User: The target is gluconokinase from Ralstonia: MQIHKVMVMGVAGCGKSTLAARLATALDAEWIEADDHTIDAGTALAAAPGNAVLACPALKRSDREQLRTAVPQLRIVYVDITLSDAIARGSARGRHLFAPSRVLSQFAILETPAGEPGVLQIPADQPVDTQVRQVLRWITEDTTRQDNDATQSEPV
The starting design is a 65-residue minibinder: MPSRRDVRIRLERINQWVNGEYGLRFYKYVIRLSDPSGRGRSFIYAENYRIALRAYRLIREWYYN

The predicted pose of the binder on its target:
Amino acid sequence: MQIHKVMVMGVAGCGKSTLAARLATALDAEWIEADDHTIDAGTALAAAPGNAVLACPALKRSDREQLRTAVPQLRIVYVDITLSDAIARGSARGRHLFAPSRVLSQFAILETPAGEPGVLQIPADQPVDTQVRQVLRWITEDTTRQDNDATQSEPV
Amino acid sequence: MPSRRDVRIRLERINQWVNGEYGLRFYKYVIRLSDPSGRGRSFIYAENYRIALRAYRLIREWYYN
Repeated sequence: MQIHKVMVMGVAGCGKSTLAARLATALDAEWIEADDHTIDAGTALAAAPGNAVLACPALKRSDREQLRTAVPQLRIVYVDITLSDAIARGSARGRHLFAPSRVLSQFAILETPAGEPGVLQIPADQPVDTQVRQVLRWITEDTTRQDNDATQSEPV
Repeated sequence: MPSRRDVRIRLERINQWVNGEYGLRFYKYVIRLSDPSGRGRSFIYAENYRIALRAYRLIREWYYN
């Protein structure tokens, strides 16, 4: 069985930790949390002996490239949330007056991973069970790690 | 309770080391938010002008509109 190394990325409030915890359970994986230390996170992800799921904002493309260098087989799940929804979720946690400014600064930093290799973008507004199903389908239904699909022709 | 529209928001160049959760990091800019009652302040540090200005514009738009 292939070892899976998965990162769940996104801005604060997108639900990345919830999804990462659920994926870690589903994959029997180590669950790793990181805020902004992508080198340490990449080292931990690479060093895990089995499946591992990392929750990390990973907002900058350069940070994601550093992680890919450490973990060439890395799969990235980008949880896509609107600014208004991220603020609403962050404000519900009781840090009301200035909490929106933290979310807004993360959106200013965010370089979305469009066009990068090994990325699945999923909506934050789906139920977490739906998110898990999408990720697992993507990881496991891709039985090749490359665009080598010559066996798709029907042998029977 | 102050309205979000009463929050004062300033972008300043600072060029200083800031002690954070994972040690000292160098920042060139800060966005300072304060409420006019004097109860609280918030600081958002940015490493370069592009990020600082983008964050500043998004923050002002949300708080004042």
Where does it sit?

Model: It covers the target's helical stretch from P100 to I109, the flanking loop residues L97, F98, L110 and E111, and nearby L83, I87, D36 and K60. All structures and changes in binding here are computed predictions, unconfirmed by measurement.

User: The first round swaps M1I and V7A into the binder. What happens?

Model: The pair is expected to reduce affinity. M1 has no stable contact, while V7 rests on target L97 and F98. Alanine may be too short for that patch, but the variant cannot be placed reliably and neither swap is isolated. The start remains the working design.

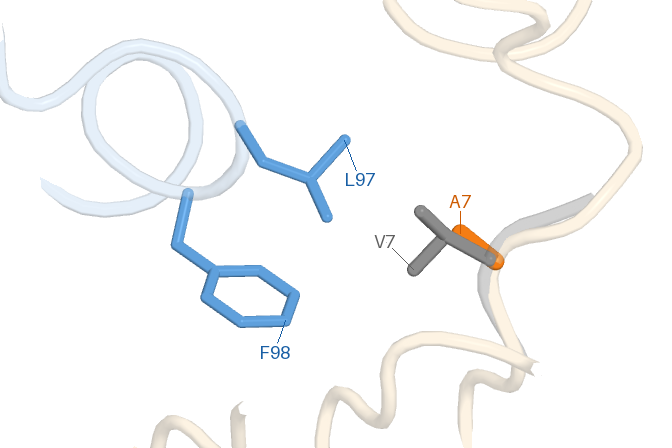
V7A is overlaid on the earlier pose, with the old side chain gray, the new one orange, and target L97 and F98 blue. Each close-up shows one of several predicted models, with close polar atoms joined by dashes; the discussion ignores those that don't recur across predictions.

User: What about G40A with W62Y?

Model: This is expected to enhance affinity, and both swaps enter the working design. Loop residue A40 adds a methyl against target F98, which glycine only grazed. In the helix, Y62 keeps tryptophan's contacts with target I87, P100 and L104. Binder F43 loses a backbone hydrogen bond to target R102. Either swap could supply the gain.

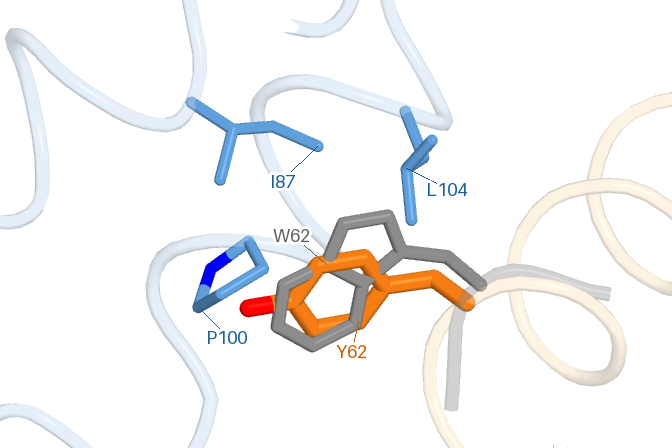
W62Y is shown with target I87, P100 and L104.

User: And I44W with I51W?

Model: Predicted affinity falls, so both are dropped. W51 reaches target K60, A108, I109 and E111, but strand position 44 gives up target S101 and S105, and binder A40 and S42 leave target F98. The added bulk may shift the binder.

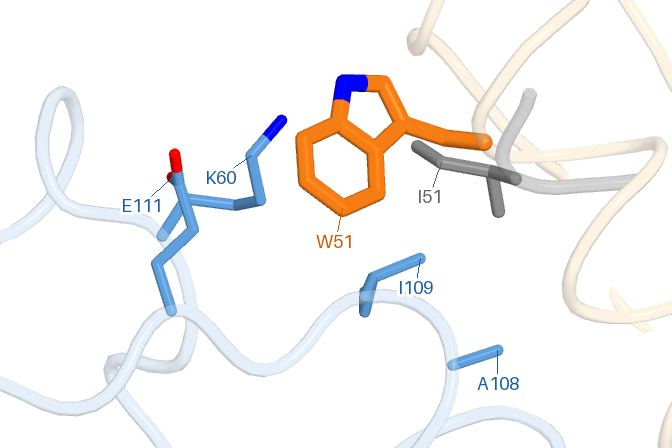
I51W is shown with target K60, A108, I109 and E111.

User: What does L58W do?

Model: It is expected to reduce affinity, so leucine stays. This helix position keeps target A108 but trades L104 for F107. Leucine's smaller shape probably fits better along the target helix.

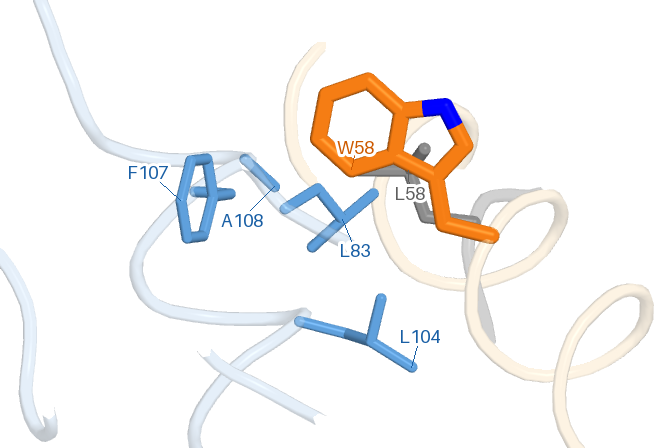
L58W appears beside target L83, L104, F107 and A108.

User: How about E47F and Y62K?

Model: A large reduction in affinity is expected, and neither is kept. The swaps remove E47's salt bridge to target K60 and the ring lying on target I87, P100 and L104. Either loss could matter, and no dependable pose emerges.

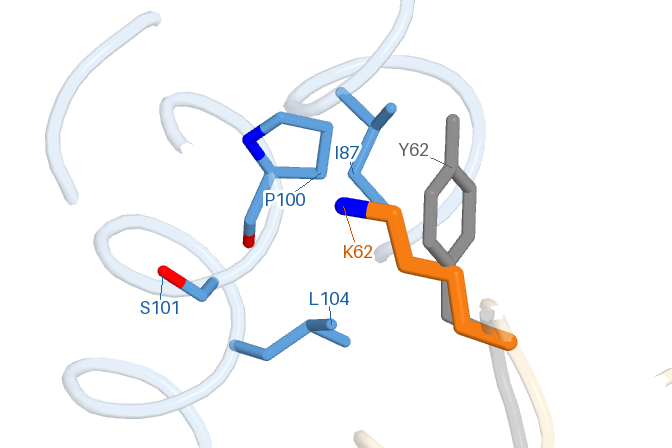
Y62K is overlaid on the earlier pose near target I87, P100, S101 and L104.

User: And M1W with S42L?

Model: They are expected to reduce affinity and are discarded. W1 loses methionine's glancing touch on target R95, while strand residue L42 meets target F98 as serine did. Binder Y63 leaves target S101, but the contacts offer no clear cause.

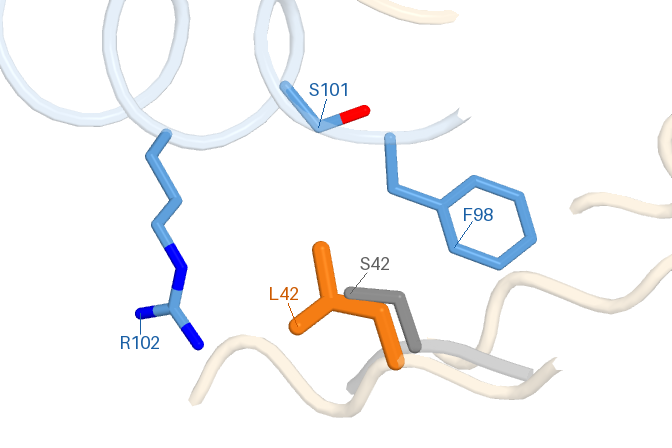
S42L is shown with target F98, S101 and R102.

User: What comes of I59S?

Model: Enhanced affinity is expected, and S59 joins the working design. Isoleucine lay against target S101 and L104, whereas serine only brushes L104. Binder S42 now hydrogen-bonds to target S101, and binder I51 settles on target A108 and I109. A smaller side chain may let the helix seat better.

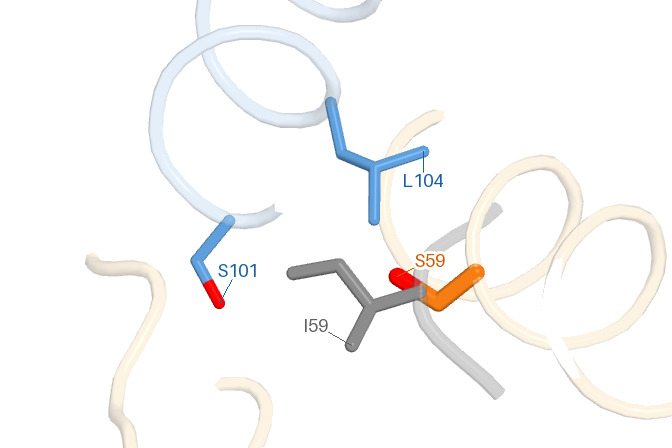
I59S appears beside target S101 and L104.

User: What about binder D35Y with I51W?

Model: This pair is expected to reduce affinity sharply and is dropped. Loop residue D35 only skimmed target L97 and F98, while I51 rested on target A108 and I109. Tryptophan may crowd that spot, though no reliable pose supports this.

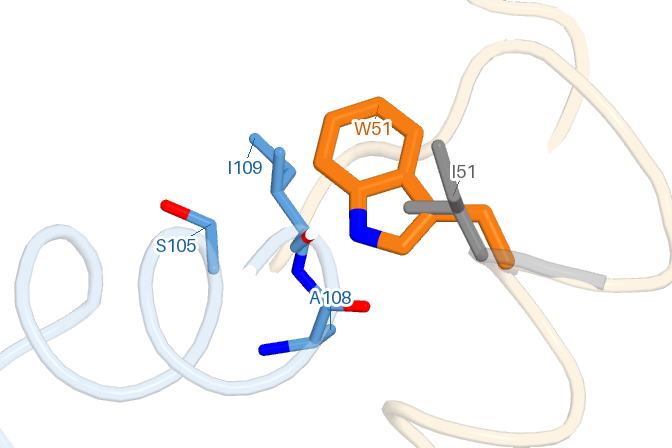
I51W is shown with target S105, A108 and I109.

User: And the loop swaps V7I, E21K and Y22K?

Model: Predicted affinity is about unchanged, so the working design stands. I7 keeps target L97 and F98. Position 21 loses its salt bridge to target R102, while K22 forms one with target D36, so the changes may cancel.

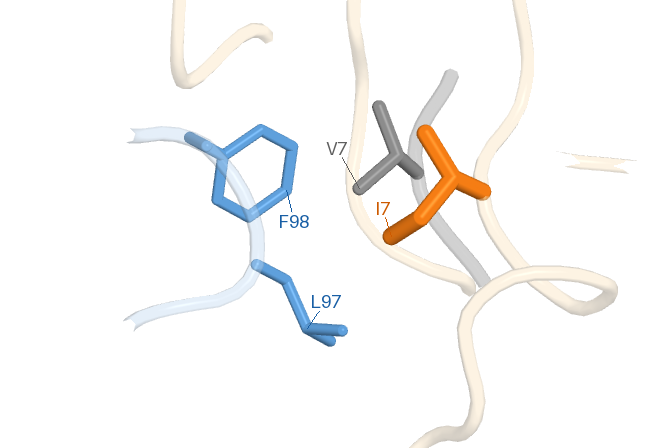
V7I appears beside target L97 and F98.

User: How do R41W, A55W and Y63V fare?

Model: They are expected to reduce affinity greatly, and none is kept. R41 and A55 only grazed target F98 and A108, respectively, and may lack room for tryptophan. Valine cannot make Y63's hydrogen bond to the backbone of target L97. Without a trustworthy pose, the cause stays open.

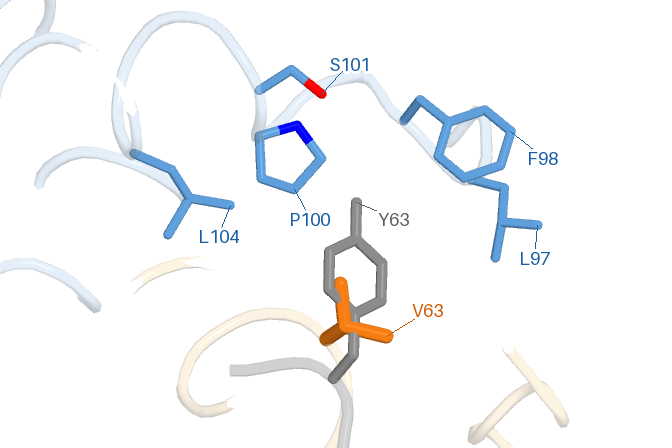
Y63V is overlaid on the earlier pose near target L97, F98, P100, S101 and L104.

User: What about Y62W alone?

Model: It is expected to leave affinity about the same, so Y62 stays. Both rings cover target I87 and P100, and tryptophan adds S84. Either aromatic seems to serve, which suggests that G40A drove the second round's gain.

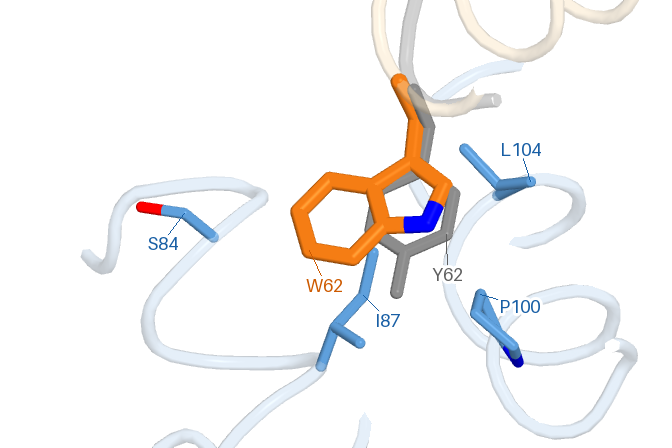
Y62W is shown with target S84, I87, P100 and L104.

User: And I44V?

Model: Reduced affinity is expected, so I44 remains. Valine touches the same target residues, S101, L104 and S105, but with one carbon fewer may fill the space less well. Elsewhere, binder Y62 loses target P100, although binder L58 and Y63 gain contacts.

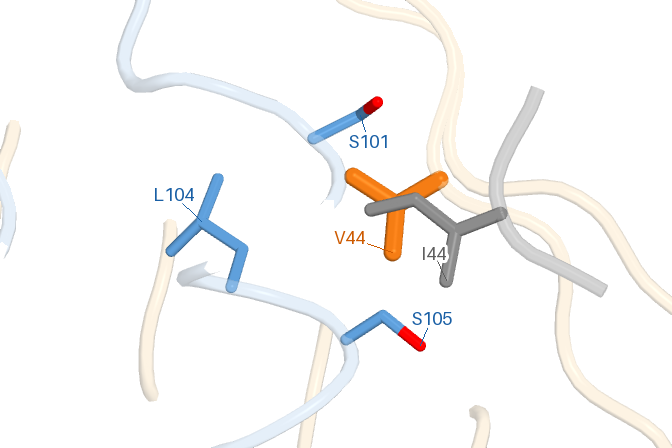
I44V appears beside target S101, L104 and S105.

User: What does R54P do?

Model: Predicted affinity drops steeply, and the swap is rejected. R54 hydrogen-bonds to the backbone of target F107, A108 and L110. Proline cannot do that and may also distort the binder's helix. The variant has no reliable placement.

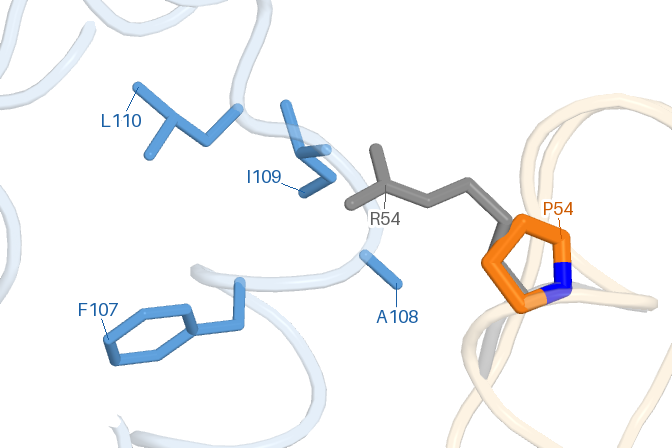
R54P is shown with target F107, A108, I109 and L110.

User: And R54L?

Model: It too is expected to reduce affinity greatly, again with no dependable pose, so R54 stays. Leucine suits a helix, which points to the lost hydrogen bonds as the shared problem. Arginine probably caps exposed carbonyls where the target helix ends.

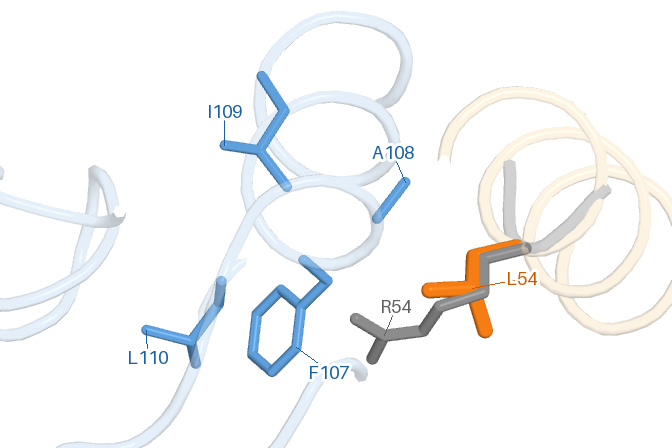
R54L is overlaid on the earlier pose near target F107, A108, I109 and L110.

User: How about Y22R with Y63F?

Model: Together they are expected to reduce affinity and are set aside. R22 adds a salt bridge to target D36 but approaches the like-charged target R102. F63 touches target F98 yet lacks the hydroxyl that bonded to L97's backbone. Either cost could outweigh the gains.

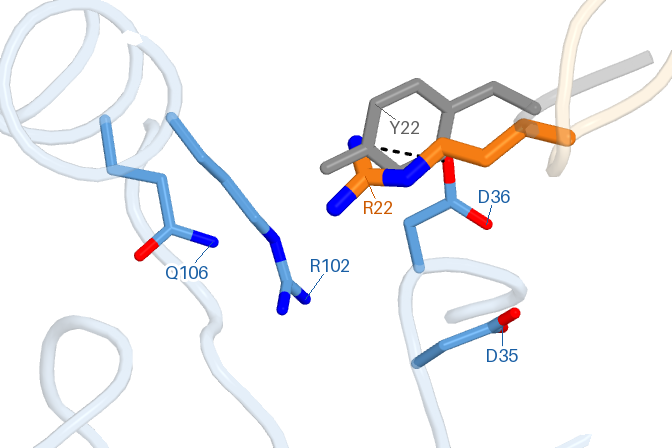
Y22R appears beside target D35, D36, R102 and Q106.

User: What about S42D and E61R?

Model: They are expected to enhance affinity, and both are carried forward. The contacts do not readily explain it: D42 loses serine's hold on target F98 and S101, and helix position 61 has no steady partner before or after. Binder F43 does gain target S101 and L104, perhaps through a small shift.

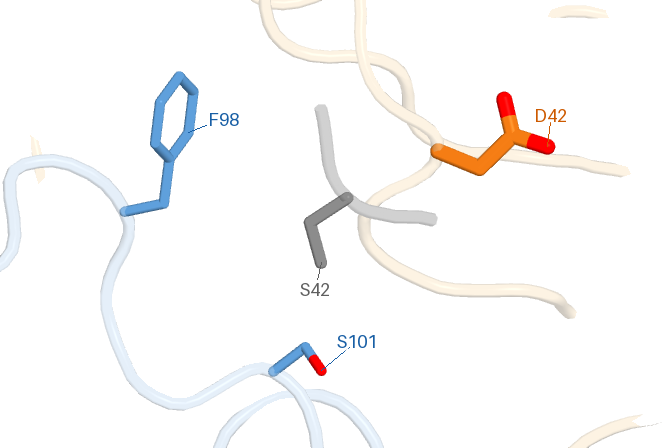
S42D is shown with target F98 and S101.

User: And D6E, L53R and Y62W?

Model: Enhanced affinity is expected, so all three enter the working design. Positions 6 and 53 make no lasting target contact in either form. W62 keeps target I87 and exchanges A99 for P100. Binder V7 regains target F98 and binder D42 engages target F98 and S101, while F43's new contacts lapse. Y62W was neutral earlier, so no single swap earns the credit.

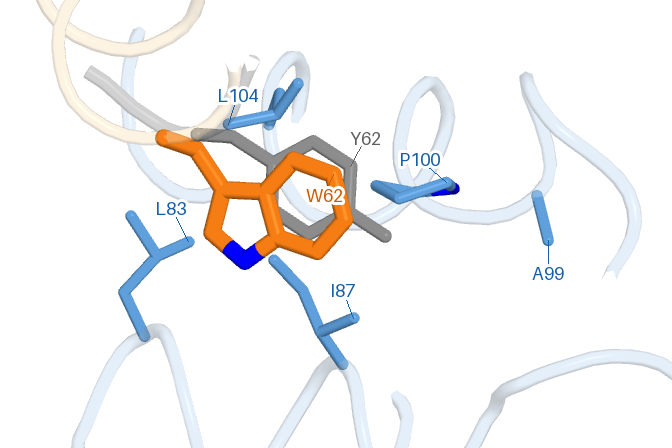
Y62W appears beside target L83, I87, A99, P100 and L104.

User: Which design is best overall?

Model: This working design, whose predicted affinity is far above the start's. It carries D6E, G40A, S42D, L53R, I59S and E61R, with position 62 back at tryptophan: MPSRREVRIRLERINQWVNGEYGLRFYKYVIRLSDPSGRARDFIYAENYRIARRAYRLSRRWYYN

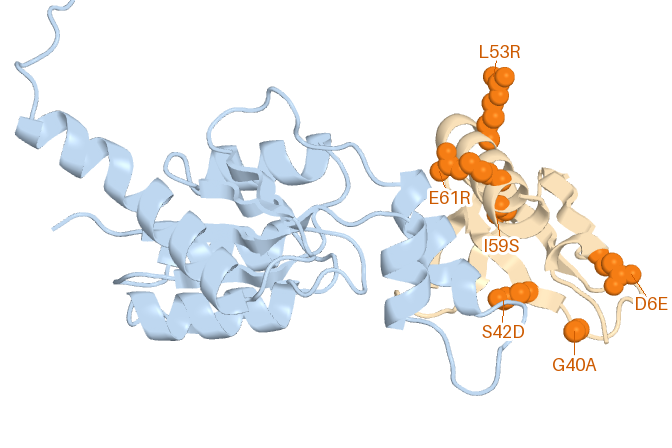
The final complex shows the target in pale blue, the binder in pale orange, and side chains that differ from the start as orange spheres.

User: What does this target want from a binder?

Model: The predictions most clearly favor arginine at binder position 54, bonding to the backbone of target F107, A108 and L110. Along the target helix they favor isoleucine at 44, leucine at 58 and a small residue such as serine at 59, with either tyrosine or tryptophan at 62 over target I87 and P100.

Other features appear in the model but are not tested singly. Binder V7 and L33 cover target F98, I51 meets target A108 and I109, and Y63 bonds to the backbone of target L97. Binder E21, R25, E47 and R50 form salt bridges with target R102, D36, K60 and E111, respectively.

The predictions disfavor replacing R54, shortening I44 or enlarging L58 to tryptophan. Less certainly, since these come in combinations, they disfavor tryptophan at 44, 51 or 55 and losing E47's charge, the ring at 62 or Y63's hydroxyl.